# Minibinder variants against a bacterial GntR family transcriptional regulator

Target sequence: MKIILKNNSDFPIYEQIKQQVKQNILKGHVVPGEHLPSMRELAKDLQVSLITTKRAYEDLEKDGFVTTIRGKGTFVKEQDSSILKEKQFFTIENLVKELVNEAQAIEMSLEELQDILTFIYEEESS

Starting minibinder sequence: SPPPSRRALEQRIAIIEIAMEILFEQIDNAEGGSETRRAYEQILHILEQLLAALMQELEEMEEED

This is the structural model for those sequences.
Amino acid sequence: MKIILKNNSDFPIYEQIKQQVKQNILKGHVVPGEHLPSMRELAKDLQVSLITTKRAYEDLEKDGFVTTIRGKGTFVKEQDSSILKEKQFFTIENLVKELVNEAQAIEMSLEELQDILTFIYEEESS
Amino acid sequence: SPPPSRRALEQRIAIIEIAMEILFEQIDNAEGGSETRRAYEQILHILEQLLAALMQELEEMEEED
Repeated sequence: MKIILKNNSDFPIYEQIKQQVKQNILKGHVVPGEHLPSMRELAKDLQVSLITTKRAYEDLEKDGFVTTIRGKGTFVKEQDSSILKEKQFFTIENLVKELVNEAQAIEMSLEELQDILTFIYEEESS
Repeated sequence: SPPPSRRALEQRIAIIEIAMEILFEQIDNAEGGSETRRAYEQILHILEQLLAALMQELEEMEEED
């Protein structure tokens, strides 16, 4: 599992770790039941504090992506991939609702919103 | 000026970690997407960078010893 941190990101480091672990799970790069690096190992590998990796893993467990077994470590939660994708779809739907609300507050047209979405989607796909 | 002692670096790290735990709680209590939450996250990110720099400084002292 590869994690690349960006100090000039708009997001805190713990959030970057959380999102990249989540994406590795959703994309199938780590499989259900797989043993993840310990919080300490990950902190050493990424050169960050244990408090940062602990927060990231706690958030992932709260979001249902991992489970921690005392004395054994942290594992990718045993779940059907369809359930994980359904959770992600619900997250996307809620973000789109927020996007539409904010766009309507400044009377942005649907066409303008679609142009922004297309531009961002294509930039992130490179 | 001379570099801080190992004990002084460890004390700074501990203080920053306490501040980060407080910020985590503030972030959890803030409304998602709010300017307040974003402000807390920006402060947290600065502390994360400072903490990484202090940890690197401490590691370099261990290599010299």

All structures and binding effects reported here were computed, not measured.

## Arginine in place of Gln49, lysine in place of Leu51

On binder helix 2, Gln49 hydrogen-bonded to the backbone of target Asn7, and Leu51 packed against target Ser49. Our model estimated that arginine and lysine at these positions diminished binding. No reliable complex emerged, possibly because two long cations suited these uncharged loop residues poorly.

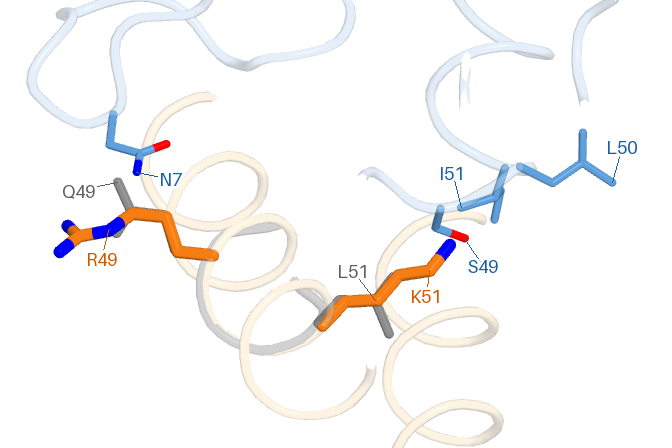
Arg49 and Lys51 near target Asn7 and Ser49, with old side chains gray, new ones orange and target residues blue. Only one of the repeated predictions is pictured each time, with dashes for its possible hydrogen bonds; the discussion ignores those that don't recur across predictions.

## Glutamine in place of Asp28, tryptophan in place of Glu48

Binder Asp28, on helix 1, formed a salt bridge with target Arg55. Binder Glu48, on helix 2, lay against target Pro12 and Ile13 and hydrogen-bonded to the backbone of Ile13 and Tyr14. The two mutations made predicted binding much weaker, leaving the pose uncertain. Glutamine lacks the bridging charge and tryptophan cannot accept hydrogen bonds as a carboxylate does, so either could have been responsible.

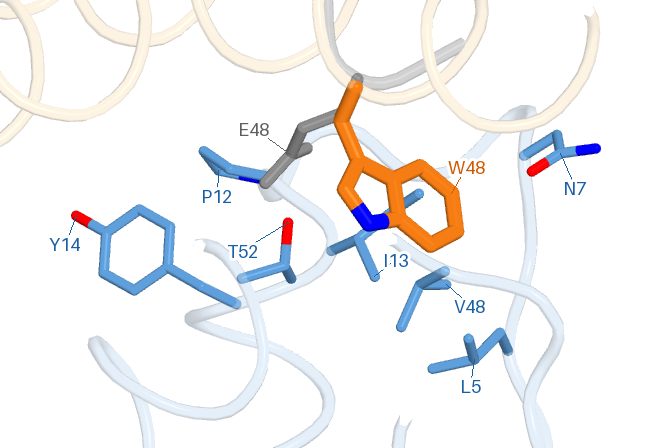
Tryptophan in place of Glu48, near target Pro12, Ile13 and Tyr14.

## Arginine in place of Met20

Met20, on binder helix 1, packed against target Ile51. Relative to the parent sequence, computed binding deteriorated sharply with arginine here, and no dependable pose was found. Target Ile51 probably favored a flexible, nonpolar neighbor over a charged one.

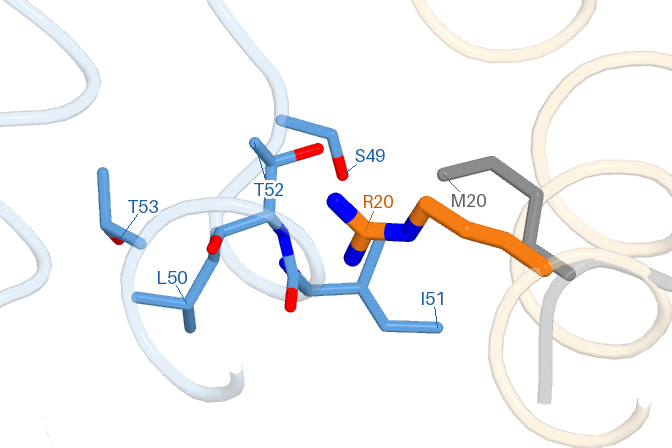
Arginine in place of Met20, near target Ile51.

## Leucine in place of Gln49, isoleucine in place of Ala52

Binder Gln49 hydrogen-bonded to the target Asn7 backbone, while binder Ala52 only grazed target Gln47. The prediction for this pair was greatly enhanced binding, and both mutations entered the parent sequence. Leu49 packed against target Asn7 and Ile52 against target Val48. Added nonpolar contact plausibly outweighed the losses, which included the Gln49 hydrogen bond, binder Glu17's bond to target Ser49 and binder Met55's contact with target Val48.

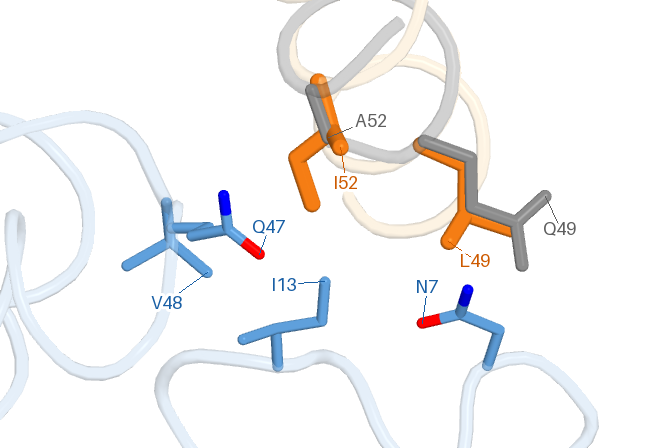
Leu49 and Ile52 near target Asn7, Gln47 and Val48.

## Tyrosine in place of Phe24, aspartate in place of Glu41

Phe24, on binder helix 1, rested against target Tyr14, Ile51 and Arg55, and Glu41, on helix 2, against target Pro12. When tyrosine and aspartate were modeled here, the complex was destabilized. Both retained the packing, and Tyr24 added a backbone hydrogen bond with target Arg55, so the contacts did not explain the decline.

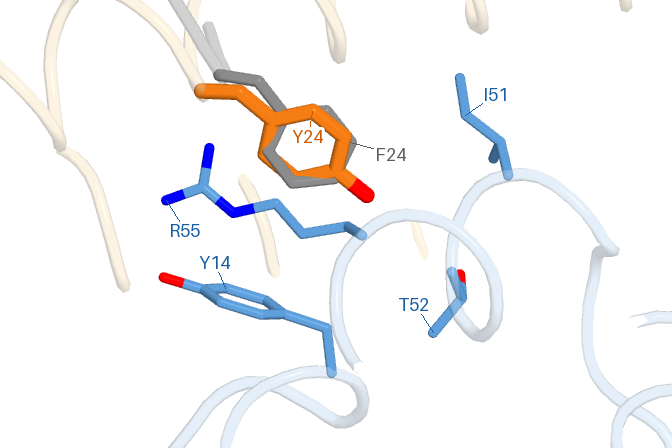
Tyrosine in place of Phe24, near target Tyr14, Ile51 and Arg55.

## Tryptophan in place of Glu17, lysine in place of Met20

Glu17 and Met20, on binder helix 1, both touched target Ile51. The variant showed greatly reduced predicted binding and no well-defined pose. Lysine may have repeated arginine's mismatch at position 20, although the bulky tryptophan could also have contributed.

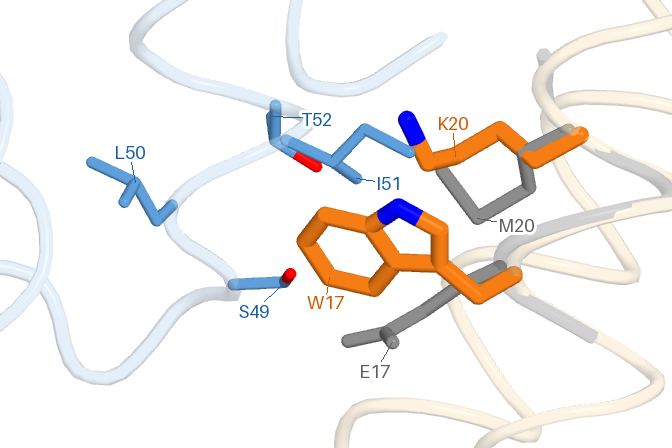
Trp17 and Lys20 near target Ser49 and Ile51.

## Proline in place of Glu48, valine in place of Ile52

Binder Glu48 engaged the target's Pro12 to Tyr14 segment, and binder Ile52 contacted target Val48. Our model estimated that these mutations severely diminished binding, and it could not place the binder reliably. Proline probably both removed the carboxylate's hydrogen bonds and distorted helix 2.

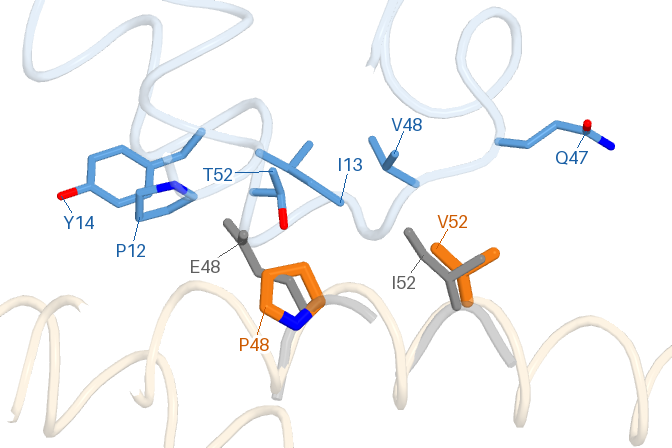
Pro48 and Val52 near target Ile13, Tyr14 and Val48.

## Asparagine in place of Phe24

The ring of binder Phe24 contacted target Tyr14, Ile51 and Arg55. Asparagine made predicted binding far weaker, with no credible pose. A small polar amide presumably could not cover this largely nonpolar patch.

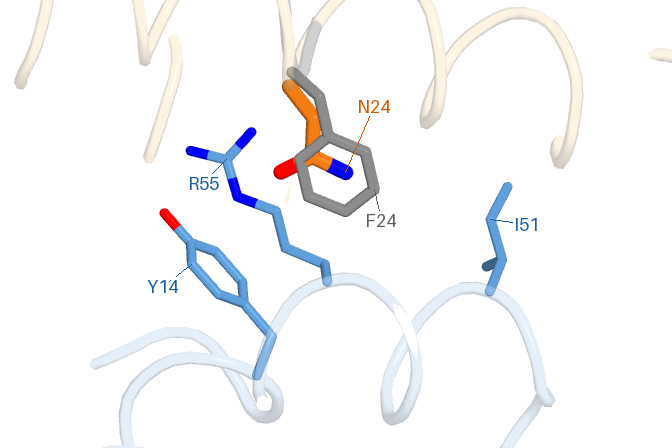
Asparagine in place of Phe24, near target Tyr14, Ile51 and Arg55.

## Histidine in place of Asp28, methionine in place of Leu49

Binder Asp28 paired with target Arg55, and binder Leu49 lay against target Asn7. Compared with the parent sequence, modeled binding deteriorated greatly, and the binder's placement became uncertain. Loss of the salt bridge was a plausible cause, as with glutamine at position 28, but neither mutation was tested alone.

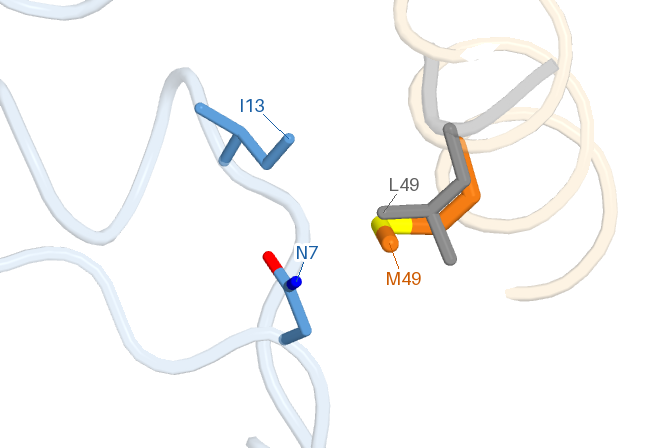
Methionine in place of Leu49, near target Asn7 and Ile13.

## Glutamine in place of Phe24, aspartate in place of Glu41

Binder Phe24 covered target Tyr14, Ile51 and Arg55, while binder Glu41 touched target Pro12. The prediction was much reduced binding, without a reliable complex. The earlier variant combining Asp41 with Tyr24 had fared less badly, which pointed to the missing aromatic ring.

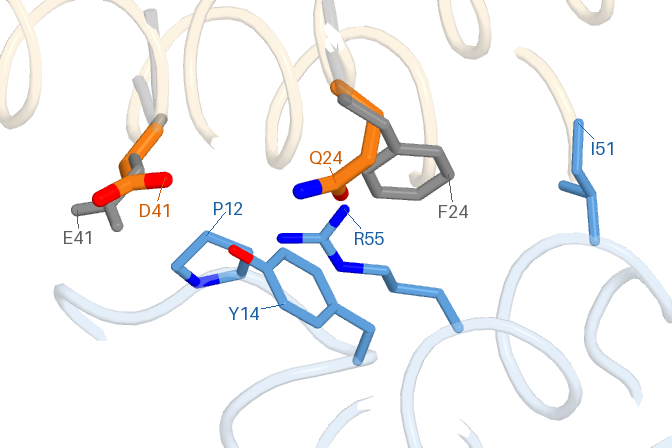
Gln24 and Asp41 near target Pro12, Tyr14, Ile51 and Arg55.

## Valine in place of Leu44

Leu44, on binder helix 2, packed against target Tyr14. When valine was modeled here, the complex was stabilized, and the mutation was carried forward. Val44 preserved that contact, and binder Glu48 gained a hydrogen bond to target Thr52. The shorter side chain may have let the helix settle closer.

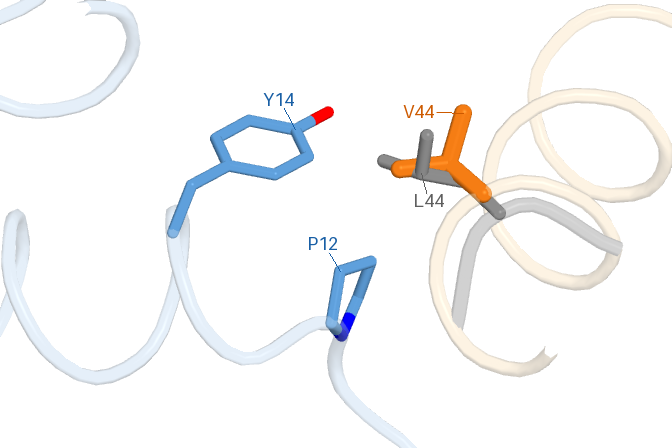
Valine in place of Leu44, near target Pro12 and Tyr14.

## Aspartate in place of Glu21, proline in place of Ile52

Glu21, on binder helix 1, leaned on target Ile51, and binder Ile52 on target Val48. This variant showed reduced predicted binding. Asp21 scarcely reached target Ile51, whereas Pro52 still contacted target Val48. Either shorter reach or proline's strain on the helix could have accounted for the result.

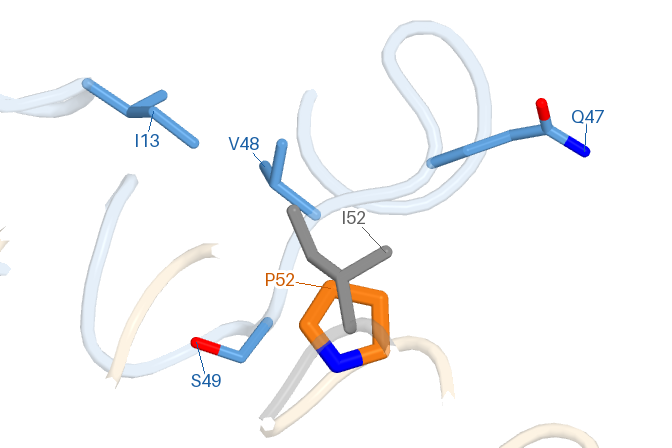
Proline in place of Ile52, near target Gln47, Val48 and Ser49.

## Alanine in place of Glu21, asparagine in place of Gln42

Binder Glu21 packed against target Ile51, while Gln42, on binder helix 2, had no persistent target contact. Our model estimated that the mutations diminished binding. Ala21 made only marginal contact with target Ile51, and Asn42 stayed outside the interface. As with aspartate, position 21 seemed to lack the necessary length, although asparagine may also have weakened helix 2.

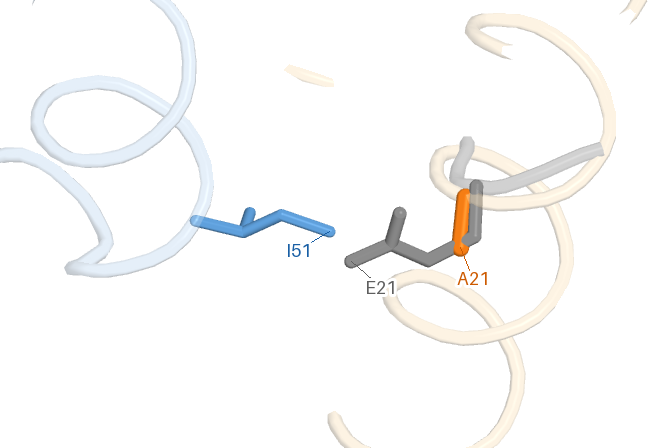
Alanine in place of Glu21, near target Ile51.

## Tyrosine in place of Met20, tryptophan in place of Phe24

Binder Met20 and Phe24 both contacted target Ile51, with Phe24 also reaching Tyr14 and Arg55. The larger aromatics made computed binding much weaker and left the pose unresolved. Together they may have overcrowded the surface around target Ile51.

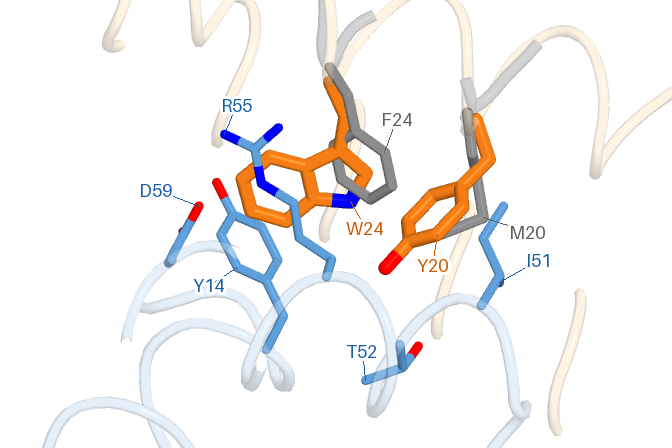
Tyr20 and Trp24 near target Tyr14, Ile51 and Arg55.

## Glutamine in place of Phe24, valine in place of Met55

Binder Phe24 sat against target Tyr14, Ile51 and Arg55, and Met55, on helix 2, against target Val48 and Ser49. Relative to the parent sequence, predicted binding deteriorated steeply, with no trustworthy pose. This matched the other amide substitutions at position 24 and left valine's own effect unknown.

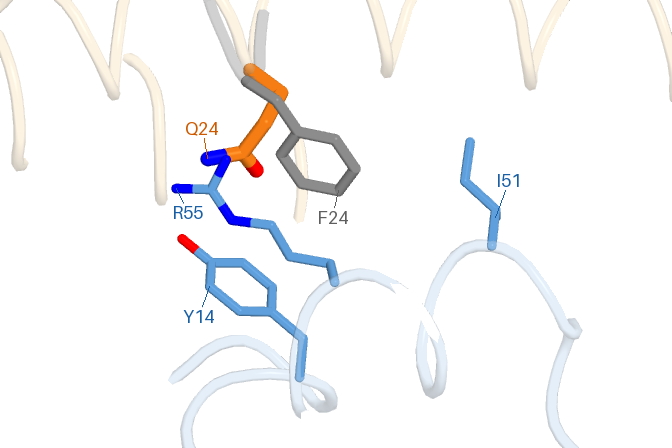
Glutamine in place of Phe24, near target Tyr14, Ile51 and Arg55.

## Valine in place of Ile52, leucine in place of Met55

Binder Ile52 and Met55 both touched target Val48, and Met55 also touched Ser49. The prediction was essentially unchanged binding, and the parent sequence was retained. Val52 still contacted target Val48, Leu55 kept only target Ser49, and binder Glu17 regained its hydrogen bond to that serine. This region appeared to tolerate conservative aliphatic exchanges.

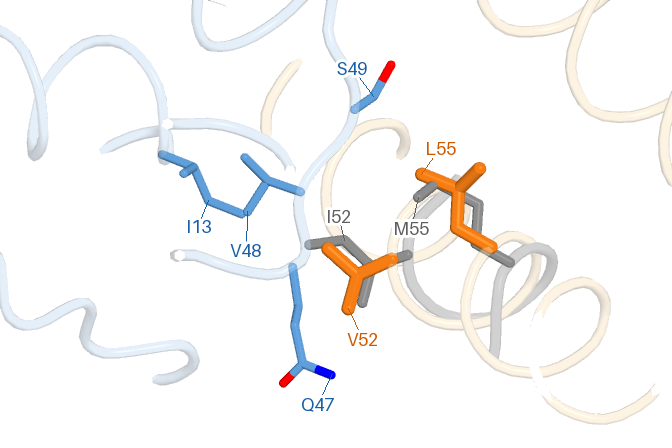
Val52 and Leu55 near target Val48 and Ser49.

## Asparagine in place of Glu41, tyrosine in place of His45

On binder helix 2, Glu41 contacted target Pro12, and His45 contacted target Phe11 and Pro12. When both mutations were modeled, the complex was stabilized, and they were retained. Asn41 kept its packing and added a hydrogen bond to target Tyr14. Tyr45 packed against target Phe11, Pro12 and Ile13 and hydrogen-bonded to the Asn7 backbone. Either the new amide or the longer aromatic side chain could have supplied the gain.

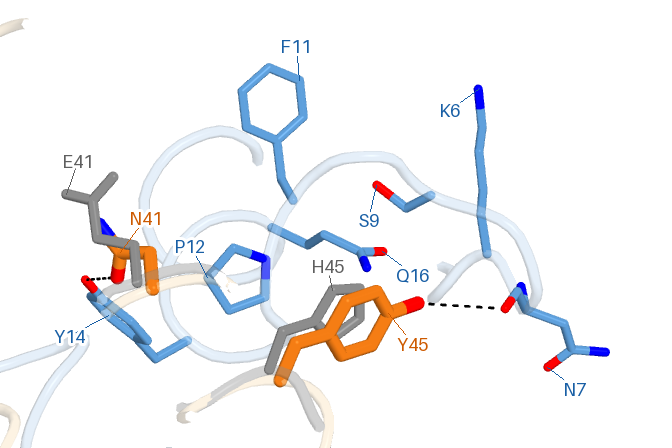
Asn41 and Tyr45 near target Asn7, Phe11, Pro12 and Tyr14.

## Resulting design and target preferences

The best design carried Asn41, Val44, Tyr45, Leu49 and Ile52. It had a confidently modeled interface and far better predicted binding than the starting sequence.

Final sequence: SPPPSRRALEQRIAIIEIAMEILFEQIDNAEGGSETRRAYNQIVYILELLLIALMQELEEMEEED

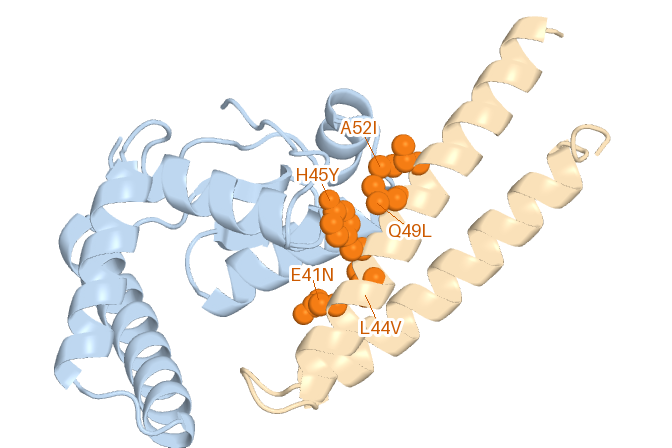
The final complex, with the target pale blue, the binder pale orange and mutated side chains as orange spheres.

On binder helix 1, the predictions favored phenylalanine at position 24 against target Tyr14, Ile51 and Arg55, and methionine at 20 against target Ile51. Only mutations made in pairs supported the preferences for a long side chain at 21 and for aspartate at 28, opposite target Arg55.

On helix 2, they favored glutamate at 48 to hydrogen-bond with target Thr52 and the Ile13 and Tyr14 backbone, compact valine at 44, and Asn41 together with Tyr45 along the target's Asn7 to Tyr14 stretch. Aliphatic residues at 52 and 55 suited target Val48 and Ser49. Leu49 arrived with Ile52 but made no steady contact in the final model, so its role remained uncertain.

The predictions disfavored positive charge at position 20 and polar amides at 24. Variants that removed the acid at 28 or 48, introduced proline into helix 2, or placed larger aromatics around target Ile51 also fared poorly.